# A nanobody against a Cryobacterium RES family NAD+ phosphorylase

The nanobody covers a stretch of helix and the neighbouring, proline-bearing loops on its target, a RES family NAD+ phosphorylase from Cryobacterium. This surface mixes hydrophobic side chains with polar and charged ones.

Target sequence, possibly one domain of the protein: MSREATFQSDPLPGRDFTGFPAVHTRGAERKYRSHSIGRGAWFFASAPGGPGAGRFDLAPPLGTCYLADTVAVAVRERLGPSYAASGMVPRWAAEEFQVTELDLSPGKKCADVAAADAATFGVTRELSTMDSYGIPQQWAALFESLGFDGIRYPARFSTGYSPDAWALFGPAGPRSWPTYAVIDGVAASESSGFSVYSPPASAAGLSVSLPPGVT

Starting nanobody: QVQLVESGGGLVQAGGSLRLSCAASRRGVIIISMAWFRQAPGKEREFVAKIYMGKGYATYGDSVKGRFTISRDNAEYLVYLQMDSLKPEDTAVYYCAAAIRLGDYQDPSSYDYWGQGTQVTVSS

Folding the sequences together gives this model.
């Protein structure tokens, strides 16, 4: 009848979540956010279930702002769906975004779904990697109800030890909080291991035939 | 299992104020949000207000924005509805509801537990 089901489930309604692993921000922690040109660096998205919804989006009037520990993680979370396999990014795509440096405030308590102990509460790596976001959004709602300020999780499109991303909870919409360095999308993509290319101005001198389904 | 008990309903003159309370008693279940709905005779159940149990963020139905305030006690699943500038059209049975899952906050089917209701009557 159905394909093999995703193994990550919703949080069990009767489970005791006391002692779910947490990470606390001790001082201001420098983070990075990829965002479209012309859009603010601080934005708390709140359209769960809608087109373009984020993995851990909360429902209005709450929202979620997604941050990364490094420029590379921020870039890979943005470009990964389209370009991680090839490592090649057309210049127009790299020019559509920028990476802004900002501070995650001290005193935040975040649910740590990257911690080994999270598994004892029913978390798997699929929470951070699955394509359907309904289940991750239910976990985000649970964590908010337990008083967490956000979620630390392993970034989907990055490898290596501790490639962490953060889903920060707050009131939905933009904020005019401080920001710092801004790194243009081309520079950020190149420093993150992507090759940025420009399509040829003309096909003169070459005969180019693209196979069906190649874009 | 969650049991919800509303209190504070009654008769009040138009322009007056009333405060409803909802106490949730629960056993091993985490409540994500609590809400108030109301139902006037011959009408469908109408969303009034919702509060998230974490940081206490709230949202309101259009007909009550600016007049009603939902709040919670930090210590427990105890939720209040402060109703100011009451109008005869606010007359209804007010129901407390609790959700253990994320859902459409205006849809009654998104709420897993319901109280018995408390009557609010606003006289002209």
């Amino acid at each position: 009848m159905s394909r093999e089901a995703t193994f990550q489930s919703d949080p069990l309604p009767g489970r005791d979540f006391t002692g779910f692993p947490a990470v606390h921000t001790r001082g201001a922690e420098r983070k990075y956010r990829s965002h479209s040109i012309g859009r603010g660096a601080w934005f708390f998205a709140s359209a769960p279930g809608g087109p373009g919804a984020g993995r851990f989006d909360l429902a209005p009037p709450l929202g979620t702002c997604y941050l990364a520990d490094t420029v590379a993680v921020a870039v890979r979370e943005r470009l990964g769906p389209s370009y991680a396999a090839s490592g090649m990014v057309p210049r127009w795509a790299a020019e559509e975004f920028q990476v802004t440096e900002l501070d995650l405030s001290p005193g935040k308590k975040c649910a740590d779904v990257a911690a080994a102990d999270a598994a004892t509460f029913g978390v798997t790596r699929e929470l951070s990697t699955m394509d359907s976001y309904g289940i991750p959004q239910q976990w985000a709602a649970l964590f908010e109800s337990l008083g967490f300020d956000g979620i630390r999780y392993p970034a989907r499109f990055s490898t290596g030890y501790s490639p962490d991303a953060w889903a920060l909870f707050g009131p939905a919409g933009p904020r005019s909080w401080p920001t710092y360095a801004v790194i243009d999308g081309v520079a950020a993509s190149e420093s993150s291991g992507f090759s940025v290319y420009s399509p040829p101005a003309s096909a003169a001198g070459l005969s180019v035939s693209l196979p069906p389904g190649v874009t | 299992q969650v049991q919800l008990v509303e209190s504070g309903g009654g008769l009040v003159q138009a322009g007056g104020s009333l405060r409803l309370s909802c106490a949730a008693s629960r056993r091993g279940v985490i409540i994500i949000s609590m809400a108030w709905f109301r139902q006037a005779p011959g009408k469908e159940r109408e969303f009034v207000a919702k509060i998230y149990m974490g940081k206490g963020y709230a949202t309101y139905g259009d007909s009550v924005k600016g007049r009603f305030t939902i709040s919670r006690d930090n210590a427990e699943y105890l939720v209040y509805l402060q109703m100011d500038s009451l109008k005869p059209e606010d007359t209804a049975v007010y129901y407390c509801a609790a959700a253990i899952r994320l859902g459409d906050y205006q849809d009654p089917s998104s709420y897993d537990y319901w109280g018995q209701g408390t009557q609010v009557t606003v006289s002209s």

All structures and binding outcomes here are computed, and none is measured. Numbering runs sequentially along each chain, without an antibody scheme. In each round, a script makes two swaps in the template, the best design so far. Swaps always belong to the nanobody, whose binding loops are CDR1, CDR2 and CDR3; target residues are marked as such.

## CDR1 and CDR2 on the target's loops and helix

Problem 1. In CDR2, Tyr57 rests against target Leu62 and Pro171, while Tyr105 in CDR3 grazes target Pro60. Does Y57L with Y105L favour binding or disfavour it?

Solution. The pair is predicted to disfavour it strongly, so the starting design remains the template. No reliable bound structure emerges. Leucine may be a poor substitute for a broad ring, though either swap could be responsible.

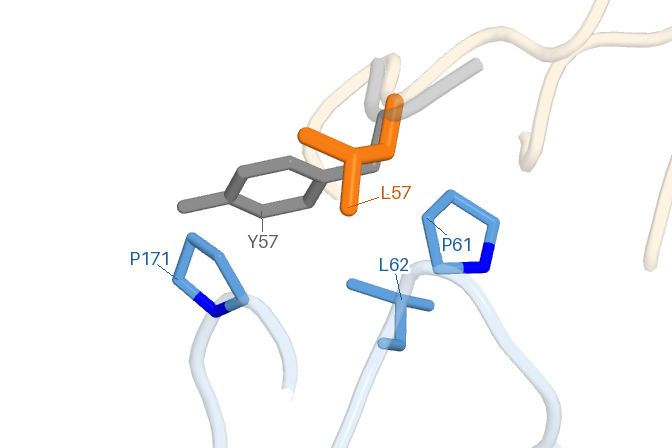
Y57L beside target Pro61, Leu62 and Pro171, with the old side chain gray, the new one orange and target residues blue. These views use one predicted model apiece and draw its polar contacts as dashes; the text follows the consensus of the predictions, so the two can differ.

Problem 2. Ile31 in CDR1 brushes target Ser145, and Tyr57 lies on target Leu62 and Pro171. True or false: compared with the template, I31R with Y57N changes binding very little.

Solution. False; predicted binding deteriorates sharply, and the nanobody cannot be placed with confidence. Small, polar asparagine probably suits the hydrophobic patch badly, and arginine may add a cost of its own.

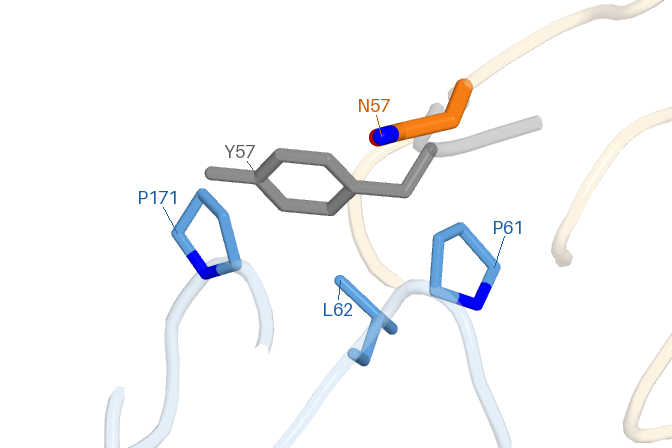
Y57N beside target Pro61, Leu62 and Pro171.

Problem 3. Ile31 lightly touches target Ser145, while Ile32 sits against target Ala141 and Ser145. Would I31D with I32L disrupt binding?

Solution. Yes, severe disruption is predicted, with no dependable contacts to inspect. Aspartate may be unwelcome near an acidic part of the target, or leucine's different branching may fit the helix poorly.

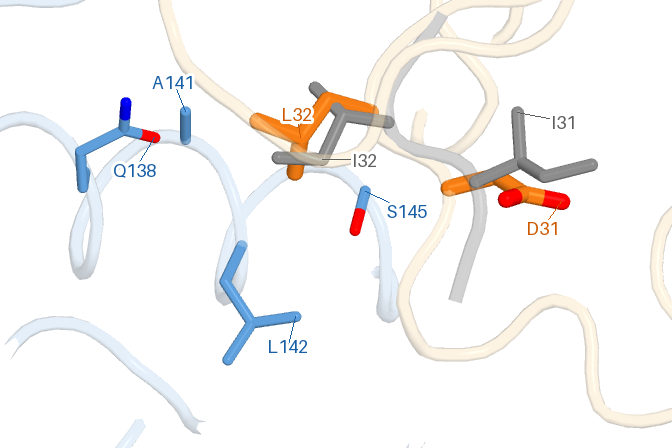
I32L and I31D beside target Gln138, Ala141, Leu142 and Ser145.

Problem 4. Gly54 skims target Glu144 and Ser145, and Arg101 just reaches target Gln138. Is the variant with G54F and R101K predicted to strengthen or weaken binding?

Solution. It is predicted to weaken it greatly, and its placement is uncertain. Lysine preserves the positive charge, so the likelier cause is a bulky ring where glycine lies close to the helix.

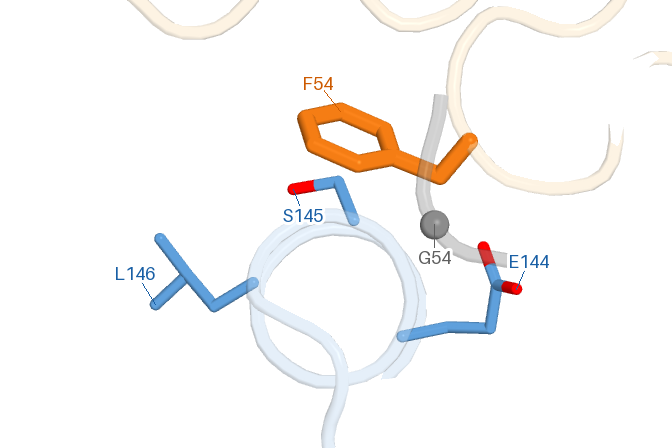
G54F beside target Glu144, Ser145 and Leu146.

Problem 5. Tyr57 covers target Leu62 and Pro171, and Ala58 grazes target Pro61. Assume Y57L and A58F are introduced. Is binding predicted to drop?

Solution. Yes, it is predicted to drop steeply, leaving no trustworthy complex. A ring at position 58 apparently cannot replace the one removed next door, and may itself crowd the loop.

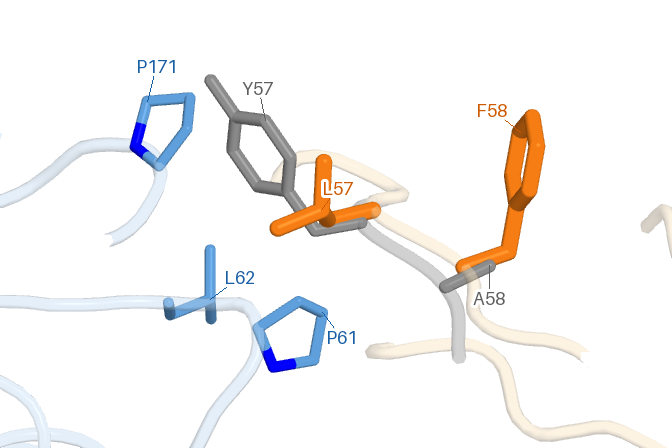
Y57L and A58F beside target Pro61, Leu62 and Pro171.

## CDR1 and CDR3 at the rim

Problem 6. Gly28 brushes target Pro13, Gly14 and Arg15, while Gln106 has no lasting contact. Does G28L with Q106Y favour binding or disfavour it?

Solution. The pair is predicted to favour it, and both swaps enter the template. Leu28 only skims target Pro13 and Gly14, Tyr106 grazes target Pro60, and the nanobody's Ile100 loses its packing against target Pro13. These contacts do not explain the gain.

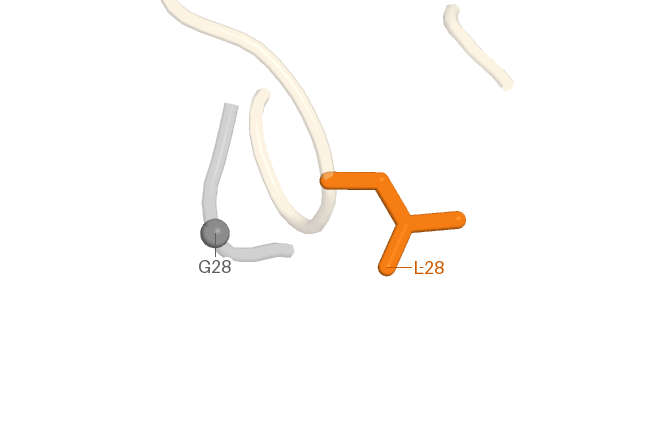
G28L, with no target residue close enough to be drawn.

Problem 7. Leu28 lightly touches target Pro13 and Gly14, and Ser109 makes no stable contact. True or false: compared with the template, L28G with S109G changes binding very little.

Solution. False; predicted binding deteriorates, so Leu28 and Ser109 stay. Gly28 again brushes target Pro13, Gly14 and Arg15, and Gly109 finds no steady partner. Leu28 may be useful, but either glycine could make its loop too flexible.

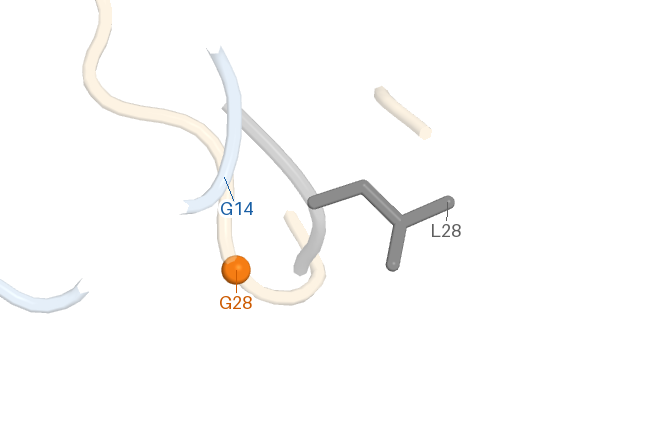
L28G beside target Gly14.

## CDR2 and CDR3 between the helix and the proline loop

Problem 8. Gly54 skims target Glu144, Ser145 and Gly147, while Arg101 grazes target Gln138. Would G54L with R101S disrupt binding?

Solution. Yes, modelled binding is badly disrupted, and no convincing arrangement appears. As in round 4, crowding at position 54 is plausible, although both rounds also remove Arg101.

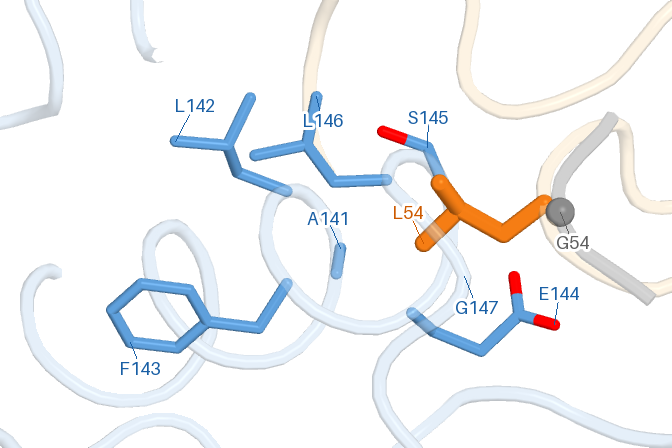
G54L laid onto the template's pose, beside target residues Ala141 through Gly147.

Problem 9. Lys50 hydrogen-bonds to the backbone of target Pro60. Leu102 nestles among target Pro48, Gln137 and Ala141, its backbone hydrogen-bonded to target Gln138. Is the variant with K50W and L102Y predicted to strengthen or weaken binding?

Solution. It is predicted to weaken it greatly, with no reliable new contacts. Tryptophan lacks lysine's flexible, amine-tipped reach, and tyrosine may overfill leucine's space; either could account for the loss.

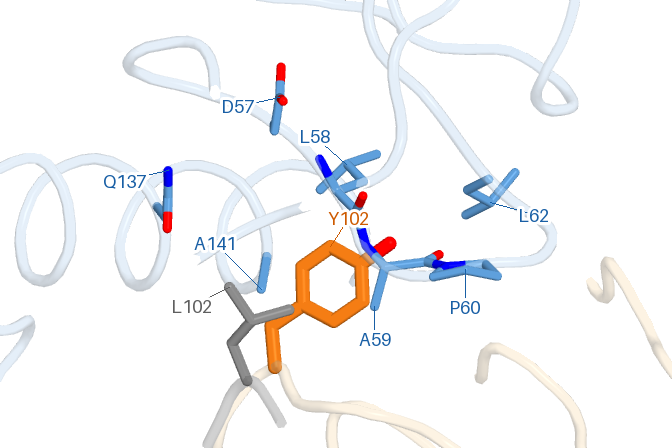
L102Y laid onto the template's pose, near target Leu58, Ala59, Gln137 and Ala141.

Problem 10. Tyr57 rests on target Leu62 and Pro171, and Tyr106 brushes target Pro60. Assume Y57M and Y106I are introduced. Is binding predicted to drop?

Solution. Yes, a large drop is predicted, and the bound geometry is unresolved. Methionine is hydrophobic but flexible, so position 57 may need a flat, rigid shape too. Losing Tyr106 could also contribute.

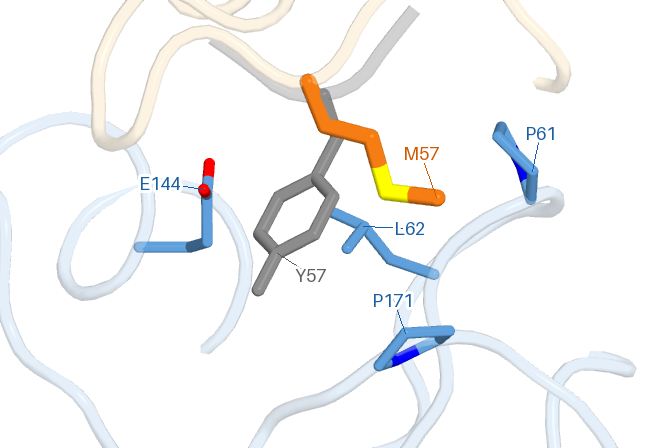
Y57M beside target Pro61, Leu62, Glu144 and Pro171.

Problem 11. Tyr52 hydrogen-bonds to the backbone of target Ala59 and Pro60 and leans on target Pro61 and Leu62. Tyr106 grazes target Pro60. Does Y52R with Y106G favour binding or disfavour it?

Solution. The pair is predicted to disfavour it. Arg52 still meets target Leu62 and forms a salt bridge with target Glu144, but tyrosine's other contacts vanish, and Gly106 holds none. The new charge pair seemingly cannot repay the combined losses.

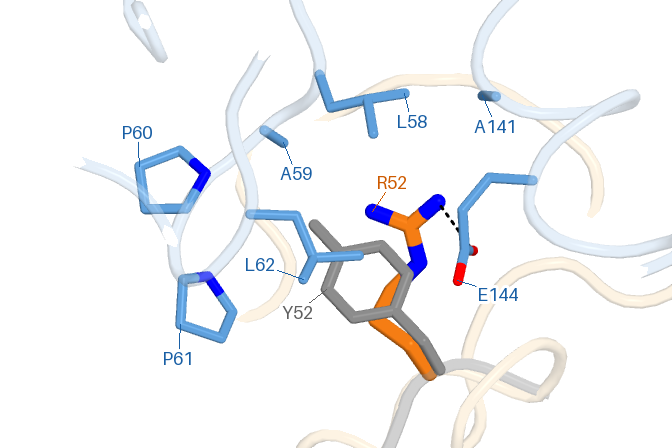
Y52R near target Ala59, Pro60, Pro61, Leu62 and Glu144.

Problem 12. In the template, Ile100 has no lasting contact and Tyr105 presses against target Ala59. True or false: I100V with Y105F changes binding very little.

Solution. False; predicted binding improves, and both swaps join the template. Neither new residue touches the target steadily, but the backbone of the nanobody's Gly54 gains a hydrogen bond to target Glu144. Trimming CDR3 may let CDR2 settle more closely.

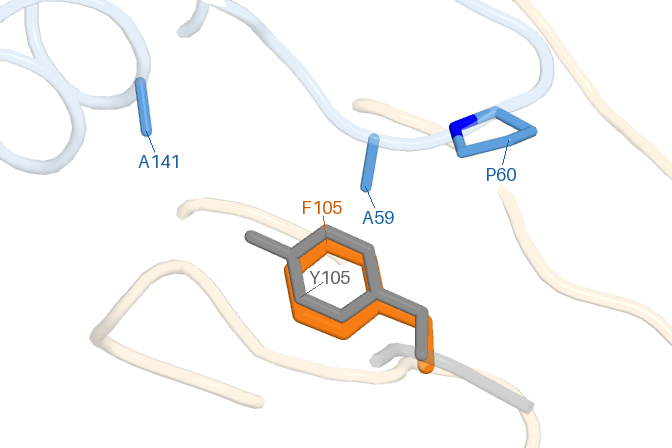
Y105F beside target Ala59, Pro60 and Ala141.

## The three binding loops around the helix

Problem 13. Ile32 sits against target Ala141, and the Gly54 backbone hydrogen-bonds to target Glu144. Would I32K with G54Y disrupt binding?

Solution. Yes, heavy disruption is predicted, without a credible complex. Lysine probably brings charge into a nonpolar contact, while tyrosine may push CDR2 off the helix.

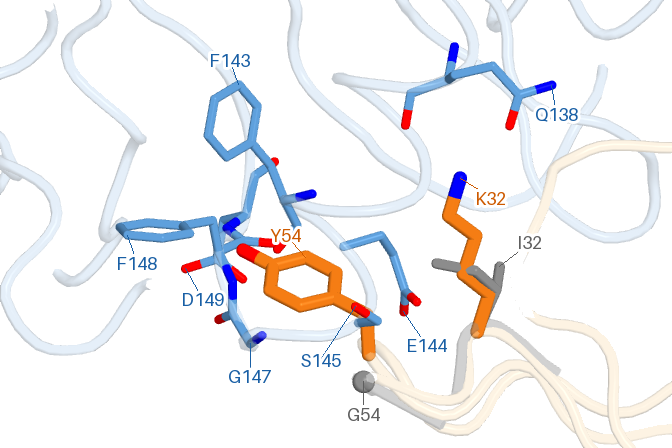
G54Y and I32K laid onto the template's pose, near target Gln138, Glu144, Ser145 and Asp149.

Problem 14. Tyr57 covers target Leu62 and Pro171; Leu102 contacts target Pro48, Gln137, Gln138 and Ala141. Is the variant with Y57I and L102Q predicted to strengthen or weaken binding?

Solution. It is predicted to weaken it greatly. Ile57 trades target Pro171 for Pro61. Gln102 leaves target Pro48 and Gln137 for Leu58 and Ala59, hydrogen-bonding to the latter's backbone. The nanobody's Tyr52 and Phe105 gain contacts with target Pro60, but its Lys50 and Gly54 lose their hydrogen bonds. The rearranged interface presumably fits less well.

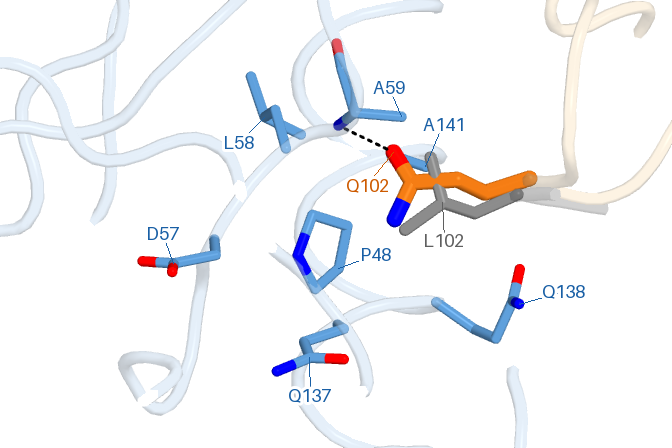
L102Q near target Pro48, Leu58, Ala59, Gln137, Gln138 and Ala141.

Problem 15. Tyr57 again starts on target Leu62 and Pro171, and Leu102 between target Pro48 and the helix. Assume Y57F and L102I are introduced. Is binding predicted to drop?

Solution. Yes, it is predicted to drop, though less than in round 14. Both positions keep their partners, with Phe57 adding target Pro61 and Ile102 adding target Leu58 and Ala59. The nanobody's Lys50 and Val100 also gain contacts, but Gly54 loses its bond to target Glu144. That loss may matter, though the contacts give no clear explanation.

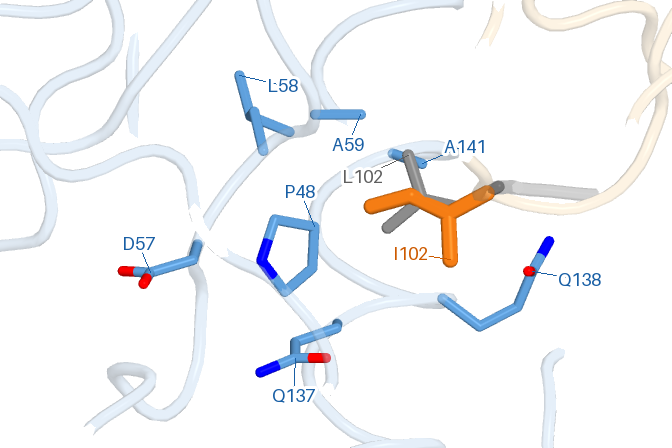
L102I near target Pro48, Leu58, Ala59, Gln137, Gln138 and Ala141.

Problem 16. Val29 grazes target Pro13, and Gly54 bonds through its backbone to target Glu144. Does V29L with G54R favour binding or disfavour it?

Solution. The pair is predicted to disfavour it strongly, and no dependable placement results. Arginine could complement the nearby acidic residues, but limited room probably outweighs that attraction. The effect of Leu29 is unknown.

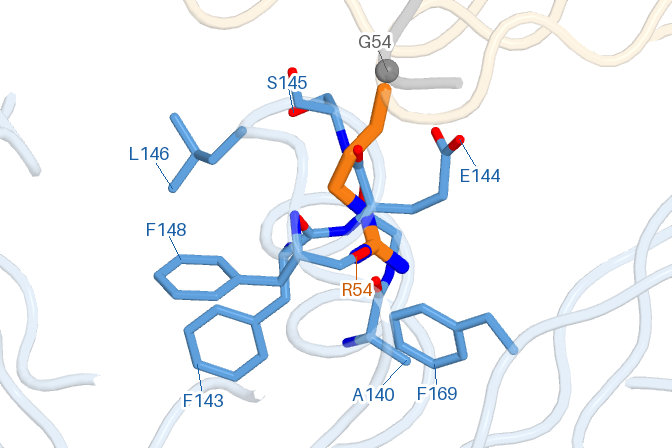
G54R laid onto the template's pose, near target Phe143, Glu144, Ser145 and Phe148.

Problem 17. Leu28 skims target Pro13 and Gly14, while Ile30 lies against target Phe17 and Leu142. True or false: compared with the template, L28I with I30V changes binding very little.

Solution. False; predicted binding deteriorates. Ile28 settles against target Gly14, Val30 exchanges target Phe17 for Leu146, and the nanobody's Gly54 loses its hydrogen bond. Valine may be too short to reach target Phe17, although Ile28 could also shift the loop.

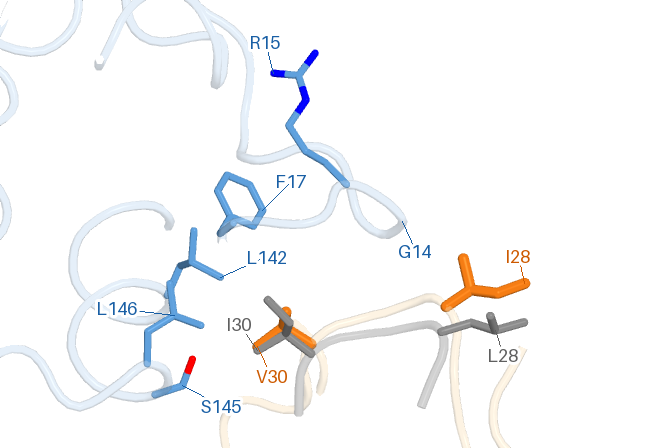
I30V and L28I near target Gly14, Phe17, Leu142 and Leu146.

Problem 18. Leu28 brushes target Pro13 and Gly14, and the Gly54 backbone hydrogen-bonds to target Glu144. Would L28K with G54T disrupt binding?

Solution. Yes, predicted binding suffers severely, and the bound structure is uncertain. Even threonine may be too large, or unable to adopt glycine's backbone shape. Replacing Leu28 may add to the loss.

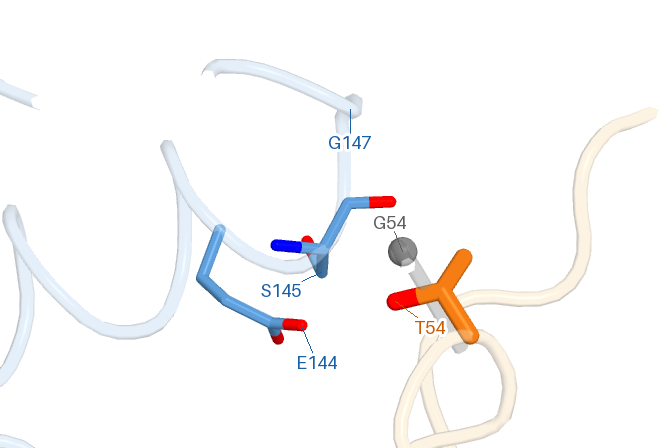
G54T beside target Glu144, Ser145 and Gly147.

## The whole interface

The best design is the template from round 12, carrying G28L, I100V, Y105F and Q106Y. It is predicted to bind far better than the start, with moderate confidence in the modelled interface.

Final nanobody: QVQLVESGGGLVQAGGSLRLSCAASRRLVIIISMAWFRQAPGKEREFVAKIYMGKGYATYGDSVKGRFTISRDNAEYLVYLQMDSLKPEDTAVYYCAAAVRLGDFYDPSSYDYWGQGTQVTVSS

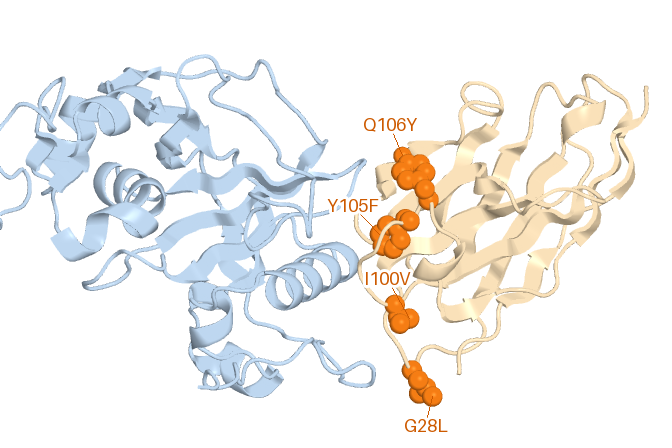
The final complex, with the target pale blue, the nanobody pale orange and side chains that differ from the start as orange spheres.

## What this target wants from a binder

Because every round pairs two swaps, preferences at single positions are inferences. In CDR1 and CDR3, the predictions favour well-fitted aliphatic side chains: Ile30 on target Phe17 and Leu142, Ile32 on target Ala141, and Leu102 among target Pro48, Gln137 and Ala141.

In CDR2, they favour Tyr57 over target Leu62 and Pro171, with Tyr52 and Lys50 hydrogen-bonding to the backbone of target Ala59 and Pro60, respectively. Glycine suits position 54, against target Glu144. Lys55 forms a salt bridge with target Asp149 and Thr59 meets target Pro61, though no round varies either.

The predicted gains come from peripheral swaps that leave these residues in place. The predictions argue against a side chain at 54, removing the ring at 57, charge at 32, and a polar or bulky replacement at 102. Even conservative swaps at 30, 32, 57 and 102 accompany weaker predicted binding, so an exact fit appears to matter more than extra contacts.